# An antibody against an acidic, helical surface

A surface rich in aspartate and glutamate poses an awkward problem for a binder. Carboxylates are comfortable in water, and covering them is costly unless they receive hydrogen bonds or positive charges in return. The site here, on the UPF0122 protein BBG48_002290 from *Criibacterium bergeronii*, is mostly helical and mixes these acids with lysines, amides and patches of hydrophobic side chains.

The target sequence: MTRVFEMNELLDIYGGLLTEKQISIMNLYYQEDLSLAEISEMMDISRQAVYDSIKKSEKQLSNYDEVLHFKELTENTEKIKERLEEFLDSDTTNLNETQLSQLNDILKLFEKGD

The starting antibody Fv: VH: QVQLQESGPGLVKPSETLSLTCTVSGGPIFSRYYYLGWIRQPPGKGLEWIGSIYYSGRTHYNPSLKSRVTISVDTSKNQFSLKMNSMTAADTAVYYCARTPRPTFPPFRGYRRGLSGYWGQGTLVTVSS VL: QSALTQPPSVSGAPGQRVAISCTGSSAKSGDLYNIHWYQQLPRTAPKLLIYGDKKRASGVPDRFSGSQSGTSASLVITGLQPEDEADYFCQSRYRLKSRRVFGTGTKVTVL

Predicted starting complex, target first:
């Protein structure tokens, strides 16, 4: 569970730095849950080539994050959003119109690129 | 591709607890980009959101149902479940499980991929003595 | 059971344009956030058409489009076809609330 989730996070952040072939194999393996044999058949390459590509890609993704730490940045941003959502959902939270307007503006910052 | 399938009893007696399970196949059960949710539709009526769970384990419930509802995940079986206590005739509905897009901070790549929503076929739950 | 308001029905001839509104309140709950649109054909589960206000789900034709402004959202179908006859639901959260709510539903009739 944690391994699959963690690799999908790194793929989301750094996948654009991999080749198209590497991304295709990694998506089939981690997103679509295909076995090495199924990927080998689909892409018409040996099982060893699939395995080697996955291992190379995993190492590359891990190395990128060891330098850049964008996984931690993404996790912290999601945590901040979750805590704000929890605060707004609490039955004890009461806000006036000014506070609601200010929070609405803050929440819009999480929507850039939408 | 990803498929969802509901399983559980079709008949529940009043005051008893409904227990439904959704099995996810063709992909991992958790993703930052999706909620796992339960939705119901009474016969001839609209859709009502029951609740959702996402990758952090945090749950969100419809306030009108919150006191009676629990959603949980068994990652080893790639399944998530709904328990709803104190069932009444008003709870008779088709129950759907779904994996639907979640609002999220836009990472470097997330906007370039098309997201999909997957729903189970639905299971009718009748509450009758 | 608060629900987003949709017109109960809309209709159009083949080839025409129809629009479906989805309206909420902003007074204590904020703008609508991350709006999804679903198509429910008779006796089937809902199918995702639009997510995140305006993004088309995989495999959905470009004649379906979505938009959002504050507490209102719209689904537009251009080039209406007979197979578009279905119930359509919006789903959203208010920006200041984390829970999702469905719209009341709109039946689209192709004349």
């Amino acid at each position: 569970m944690t391994r699959v989730f963690e690799m999908n996070e790194l793929l989301d952040i750094y996948g654009g730095l991999l080749t198209e072939k590497q991304i295709s194999i990694m998506n089939l393996y981690y997103q679509e849950d295909l076995s090495l044999a199924e990927i080998s058949e689909m892409m018409d390459i040996s099982r060893q080539a699939v395995y080697d590509s996955i291992k190379k890609s995993e190492k590359q993704l891990s190395n990128y994050d060891e330098v850049l730490h964008f996984k931690e940045l993404t996790e912290n941003t999601e945590k901040i959003k979750e805590r704000l959502e929890e605060f707004l959902d609490s039955d004890t939270t009461n806000l006036n119109e000014t506070q609601l307007s200010q929070l609405n503006d803050i929440l819009k910052l999480f929507e850039k690129g939408d | 591709q990803v498929q969802l399938q509901e399983s559980g009893p079709g008949l529940v007696k009043p005051s008893e607890t409904l227990s439904l399970t959704c099995t996810v196949s063709g992909g991992p059960i958790f993703s930052r980009y999706y909620y796992l949710g339960w939705i119901r539709q009474p016969p001839g009526k609209g859709l009502e959101w029951i609740g959702s769970i996402y990758y952090s384990g945090r749950t969100h419930y419809n306030p009108s149902l919150k006191s009676r509802v629990t959603i949980s995940v068994d990652t080893s079986k790639n399944q998530f479940s709904l328990k709803m206590n104190s069932m009444t005739a008003a709870d008779t509905a088709v129950y759907y499980c779904a994996r639907t897009p979640r609002p999220t901070f836009p990472p470097f790549r997330g906007y370039r991929r098309g997201l999909s929503g997957y729903w189970g076929q639905g299971t009718l739950v009748t509450v009758s003595s | 059971q608060s629900a987003l308001t949709q017109p109960p029905s809309v209709s159009g001839a083949p080839g025409q344009r129809v629009a479906i509104s989805c309206t909420g309140s902003s007074a204590k709950s904020g703008d609508l956030y991350n709006i999804h649109w679903y198509q429910q054909l008779p006796r089937t589960a809902p199918k995702l058409l639009i997510y995140g206000d305006k993004k088309r789900a995989s495999g959905v034709p470009d004649r379906f489009s979505g938009s959002q402004s504050g507490t209102s959202a719209s689904l537009v179908i251009t080039g209406l076809q007979p197979e578009d006859e279905a119930d359509y639901f919006c789903q959203s959260r208010y920006r200041l609330k984390s829970r999702r709510v469905f719209g009341t539903g709109t039946k689209v009739t192709v004349l």

Residues are numbered sequentially along each chain, without an antibody numbering scheme. All structures and binding outcomes here come from computation rather than measurement. Each step makes a substitution in the reference, meaning the best design so far, and is judged against it.

## The heavy chain's CDR-H3 loop

Heavy-chain Tyr111Arg leaves predicted binding about the same. The tyrosine has no consistent partner, whereas arginine forms a salt bridge with target Asp12 and hydrogen bonds with target Asn27 and Gln31. These may only repay the cost of taking charged groups out of water. The reference keeps its tyrosine.

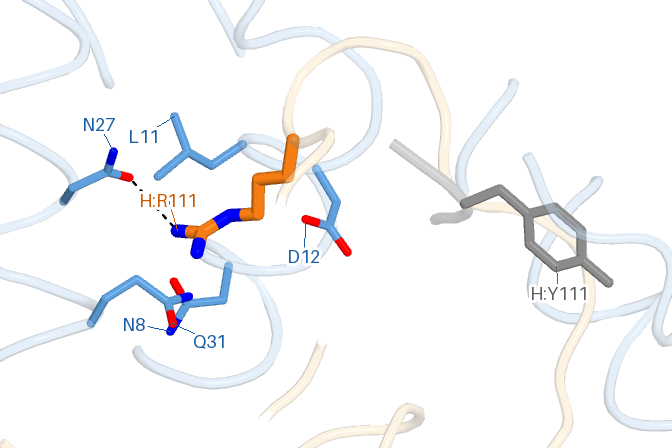
Heavy-chain Tyr111Arg, with the old binder laid onto the new pose, shows the old side chain in gray, the new one in orange and target residues including Asp12, Asn27 and Gln31 in blue. The close-ups each come from a single predicted structure, whose polar contacts are dashed; only those that persist from model to model count as bonds in the text.

With heavy-chain Arg109Pro, the modelled interface deteriorates. Arginine only brushes target Asp12, and proline skims the stretch from Asp12 to Gly16. Elsewhere, heavy-chain Phe105 gains packing against target Phe110, but heavy-chain Thr104 loses its hydrogen bond to target Glu78. Proline restricts the backbone and may reshape the loop unfavorably, so this step is set aside.

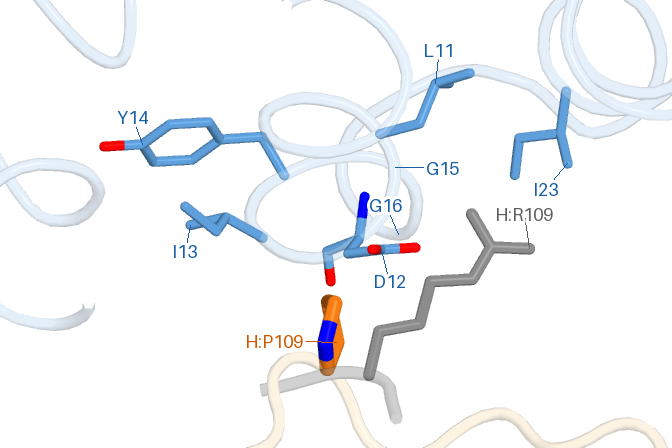
Heavy-chain Arg109Pro is shown beside target Leu11 through Gly16 and Ile23.

Predicted binding is far weaker after heavy-chain Pro106Asn. The proline makes no persistent target contact, yet the variant cannot be placed on the target with confidence. Contacts do not explain this, though the rigid ring may help hold the loop in shape.

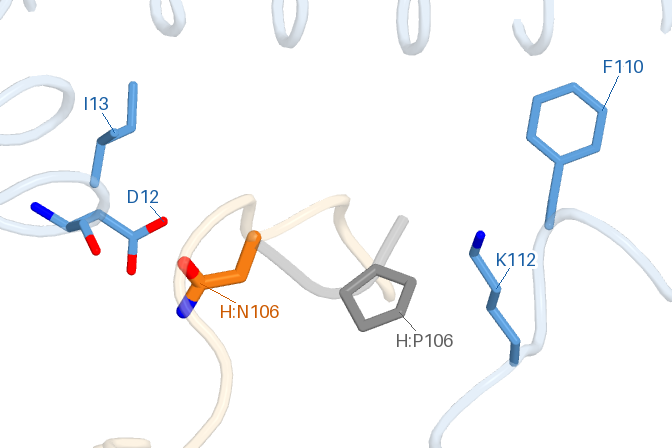
Heavy-chain Pro106Asn, laid onto the earlier design's pose, appears with target Asp12, Ile13 and Phe110.

## The heavy chain's CDR-H1 and CDR-H2 loops

Heavy-chain Gly27Ile, in CDR-H1, makes the modelled interface deteriorate sharply. Glycine lies at the edge of contact with target Gln31 and Asp33, and the isoleucine variant has no reliable binding pose. A branched side chain may not fit, or the loop may need backbone angles that glycine adopts more easily.

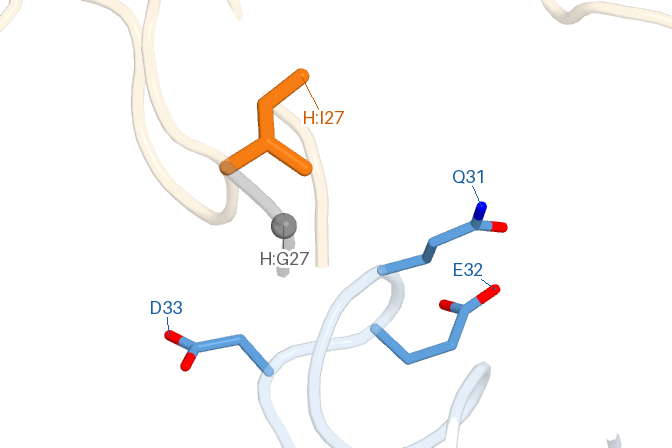
Heavy-chain Gly27Ile is shown near target Gln31, Glu32 and Asp33.

In CDR-H2, heavy-chain Ser56Gly gives much weaker predicted binding. Serine only grazes target Glu82, but with glycine the placement of the antibody becomes uncertain. So faint a contact hardly accounts for the loss, and added loop flexibility is one possible cause. The starting design remains the reference.

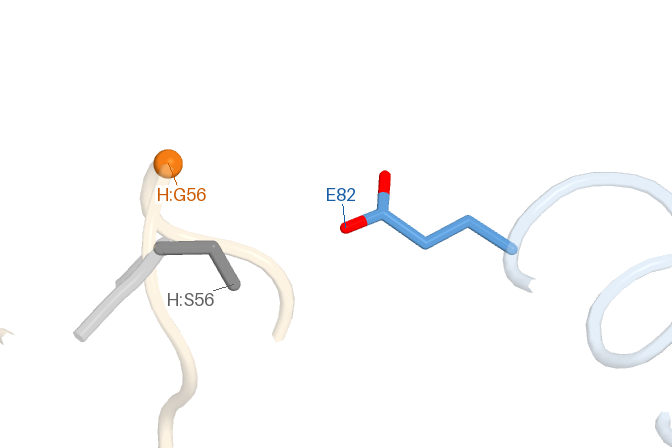
Heavy-chain Ser56Gly appears alongside target Glu82.

## The contacts of CDR-L1 and CDR-H2

Light-chain Tyr33Leu, in CDR-L1, makes little difference to predicted binding. Tyrosine hydrogen-bonds to target Lys81 and rests against target Glu111, while leucine has only glancing contact with target Asn104 and Lys108. The pose shifts, with heavy-chain Arg58 trading its salt bridge from target Glu86 to Glu85 and heavy-chain Arg102 settling against target Lys81. This rearrangement may offset the losses, but the substitution is not carried forward.

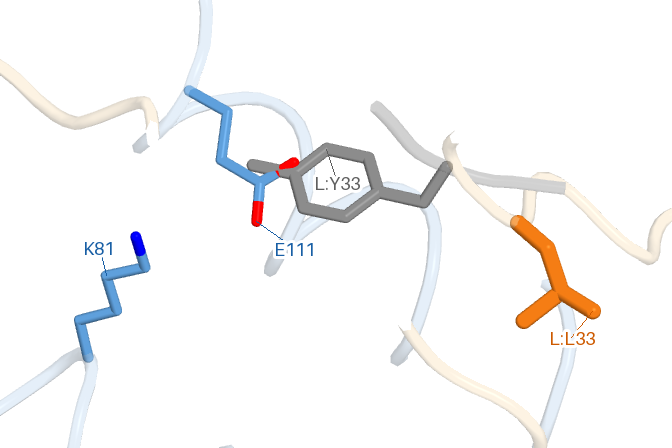
Light-chain Tyr33Leu is shown with target Lys81 and Glu111.

At the same position, light-chain Tyr33His weakens predicted binding. Histidine gives up the tyrosine's hydrogen bond and scarcely reaches target Asn104 and Glu111. Light-chain Arg95 also loses its packing against target Asn104 and Lys108. Since leucine is tolerated, the missing hydroxyl is not a sufficient explanation. Histidine may instead disturb its neighbors without compensation.

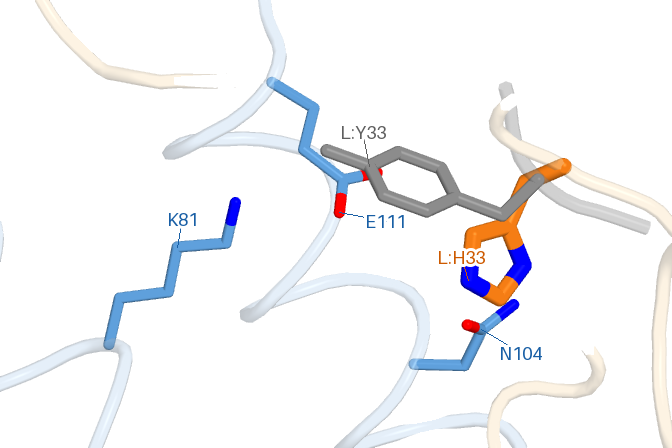
Light-chain Tyr33His appears among target Lys81, Asn104 and Glu111.

The modelled interface deteriorates with heavy-chain Tyr55Trp, in CDR-H2. Tyrosine lies against target Phe5, whereas tryptophan finds no stable contact. Heavy-chain Arg58 switches acidic partners, and light-chain Asp31 and Tyr33 lose hydrogen bonds to the target. The larger ring apparently fits this aromatic patch less well.

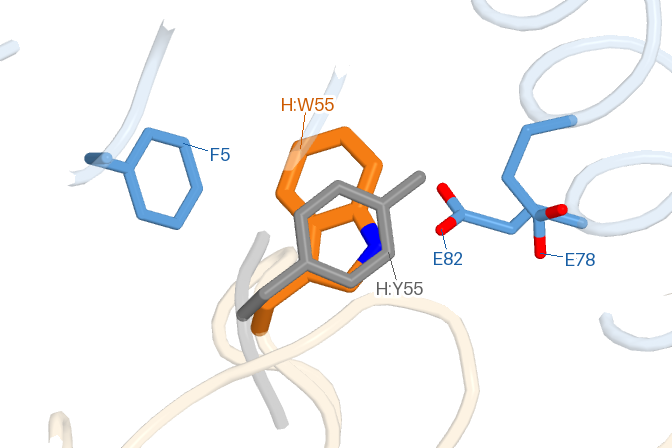
Heavy-chain Tyr55Trp is shown with target Phe5, Glu78 and Glu82.

Heavy-chain Ser56Lys results in weaker predicted binding. In place of serine's faint contact with target Glu82, lysine reaches target Met1 and forms a salt bridge with target Glu75. However, heavy-chain Arg58 loses its bridge to target Glu86, and light-chain Leu96 loses its packing with target Leu103. Taken with the glycine result, this suggests that a small polar side chain suits the local loop structure.

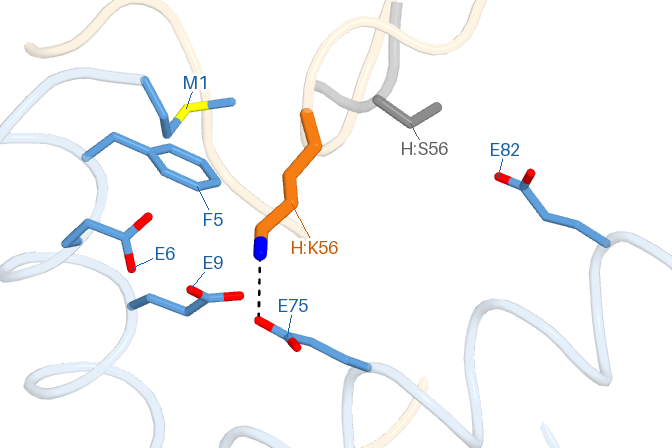
Heavy-chain Ser56Lys appears with target residues including Met1, Glu75 and Glu82.

Predicted binding is essentially unchanged by light-chain Asp31Lys, a charge reversal in CDR-L1. Aspartate hydrogen-bonds to target Asn104 and pairs with target Lys108, while lysine pairs with target Asp105. Light-chain Tyr33 changes partners too, and light-chain Arg93 loses its bridge to target Glu85. This part of the target offers both charges, which may be why either residue serves. The reference retains aspartate.

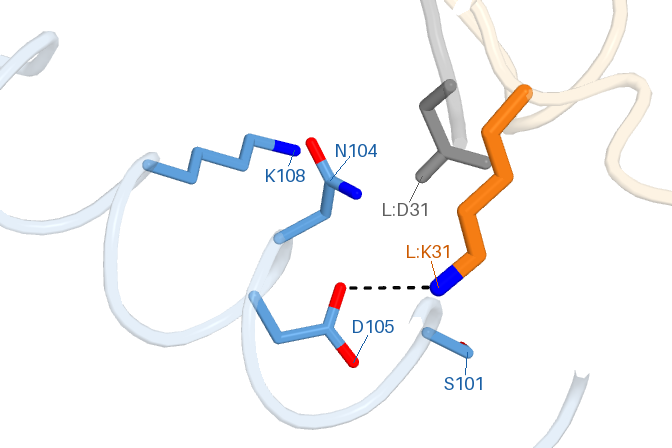
Light-chain Asp31Lys is shown beside target Asn104, Asp105 and Lys108.

## The light chain's CDR-L3 loop

With light-chain Lys97Arg, the modelled interface improves. Lysine makes only marginal contact with target Leu88 and Asp89, but arginine hydrogen-bonds to the backbone of target Ser90 and Thr93. The charge is the same, so the benefit plausibly comes from arginine's reach and its broad array of hydrogen-bond donors.

The pose also moves. Heavy-chain His60 gains a hydrogen bond to target Asp89 and heavy-chain Arg102 a salt bridge to target Glu85, while light-chain Asp31 and Tyr33 lose polar contacts. This variant becomes the reference.

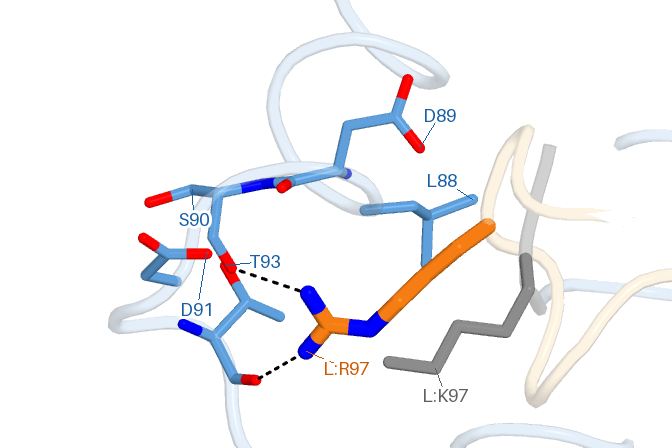
Light-chain Lys97Arg appears with target Leu88, Asp89, Ser90 and Thr93.

## The contacts of CDR-H3 and CDR-H1

Heavy-chain Thr104Val, in CDR-H3, leads to weaker predicted binding. Threonine hydrogen-bonds to target Glu78 and leans on target Lys81, whereas valine merely brushes target Glu78 and Phe110. Heavy-chain Arg32 also loses its bridge to that glutamate. Valine is nearly the same shape as threonine, which points to the hydroxyl as the useful feature beside the carboxylate. Threonine stays.

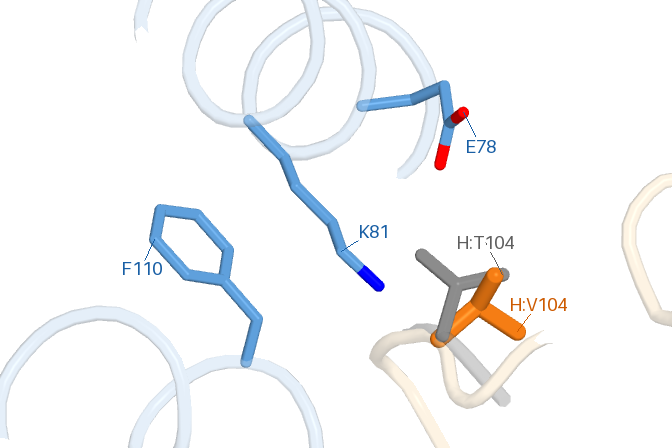
Heavy-chain Thr104Val is shown with target Glu78, Lys81 and Phe110.

Predicted binding is far stronger after heavy-chain Phe108Leu, in the same loop. Phenylalanine sits against target Gln31, and leucine only grazes target Asp12 and Gln31, so the local contacts do not explain the gain.

The smaller side chain may let the antibody seat itself differently. In the shifted pose, heavy-chain Phe30 meets target Phe5, and heavy-chain Arg32 packs against target Asn8 and exchanges its bridges to target Glu9 and Glu78 for one to Asp12. Leucine is carried into the new reference.

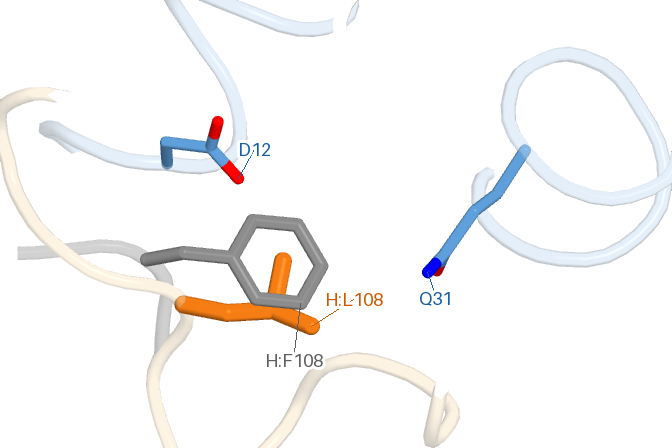
Heavy-chain Phe108Leu appears beside target Asp12 and Gln31.

Heavy-chain Tyr33Phe, in CDR-H1, causes the modelled interface to deteriorate severely. In the reference, this tyrosine packs against target Asn8 and Asp12 and hydrogen-bonds to both, reaching Asn8 through its backbone. Phenylalanine keeps only the packing with Asp12. The pose shifts, heavy-chain Arg32 loses its packing with target Phe5 and Asn8, and heavy-chain Arg102 approaches the like charge of target Lys81. The hydroxyl appears to anchor the reference pose, and tyrosine is retained.

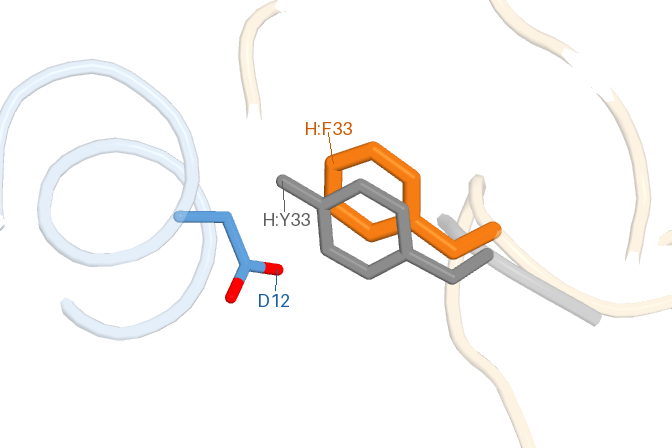
Heavy-chain Tyr33Phe is shown at target Asp12, with the old binder laid onto the new pose.

## The whole interface

The best design combines light-chain Lys97Arg with heavy-chain Phe108Leu. Its predicted binding is far stronger than that of the starting design, and its interface is modelled with confidence.

Its sequence: VH: QVQLQESGPGLVKPSETLSLTCTVSGGPIFSRYYYLGWIRQPPGKGLEWIGSIYYSGRTHYNPSLKSRVTISVDTSKNQFSLKMNSMTAADTAVYYCARTPRPTFPPLRGYRRGLSGYWGQGTLVTVSS VL: QSALTQPPSVSGAPGQRVAISCTGSSAKSGDLYNIHWYQQLPRTAPKLLIYGDKKRASGVPDRFSGSQSGTSASLVITGLQPEDEADYFCQSRYRLRSRRVFGTGTKVTVL

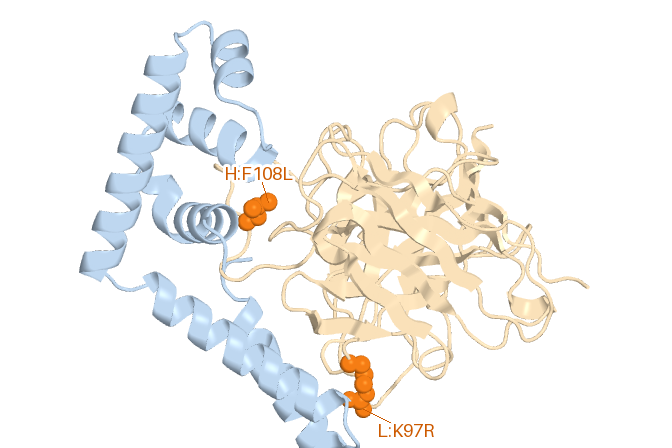
The final complex is shown with the target in pale blue, the binder in pale orange, and light-chain Lys97Arg and heavy-chain Phe108Leu as orange spheres.

The predictions favor well-placed hydrogen-bond donors facing the target's acids and backbone. Target Asp12 is a focal point in the final model, engaged by heavy-chain Arg32, Tyr33 and Arg112. Heavy-chain Arg58 and Arg102 and light-chain Arg93 meet the glutamates from target Glu78 to Glu86, while light-chain Arg95 pairs with target Glu111. The substitutions directly support tyrosine at heavy-chain 33, arginine at light-chain 97 and, in the pose where it is tested, threonine at heavy-chain 104.

The modelled hydrophobic contacts call for matching shapes: heavy-chain Phe30 and Tyr55 against target Phe5, and light-chain Leu96 against target Leu100 and Leu103. More bulk need not help, as tyrosine is favored over tryptophan at heavy-chain 55 and leucine over phenylalanine at heavy-chain 108. CDR-L1 is more forgiving, accepting lysine at light-chain 31 or leucine at 33, though not histidine at the latter.

The predictions argue against removing hydroxyls that face carboxylates, and against assuming that another salt bridge will help. They also favor keeping heavy-chain Gly27, Ser56, Pro106 and Arg109, which hardly contact the target in the starting model but may set the shape of the loops that do.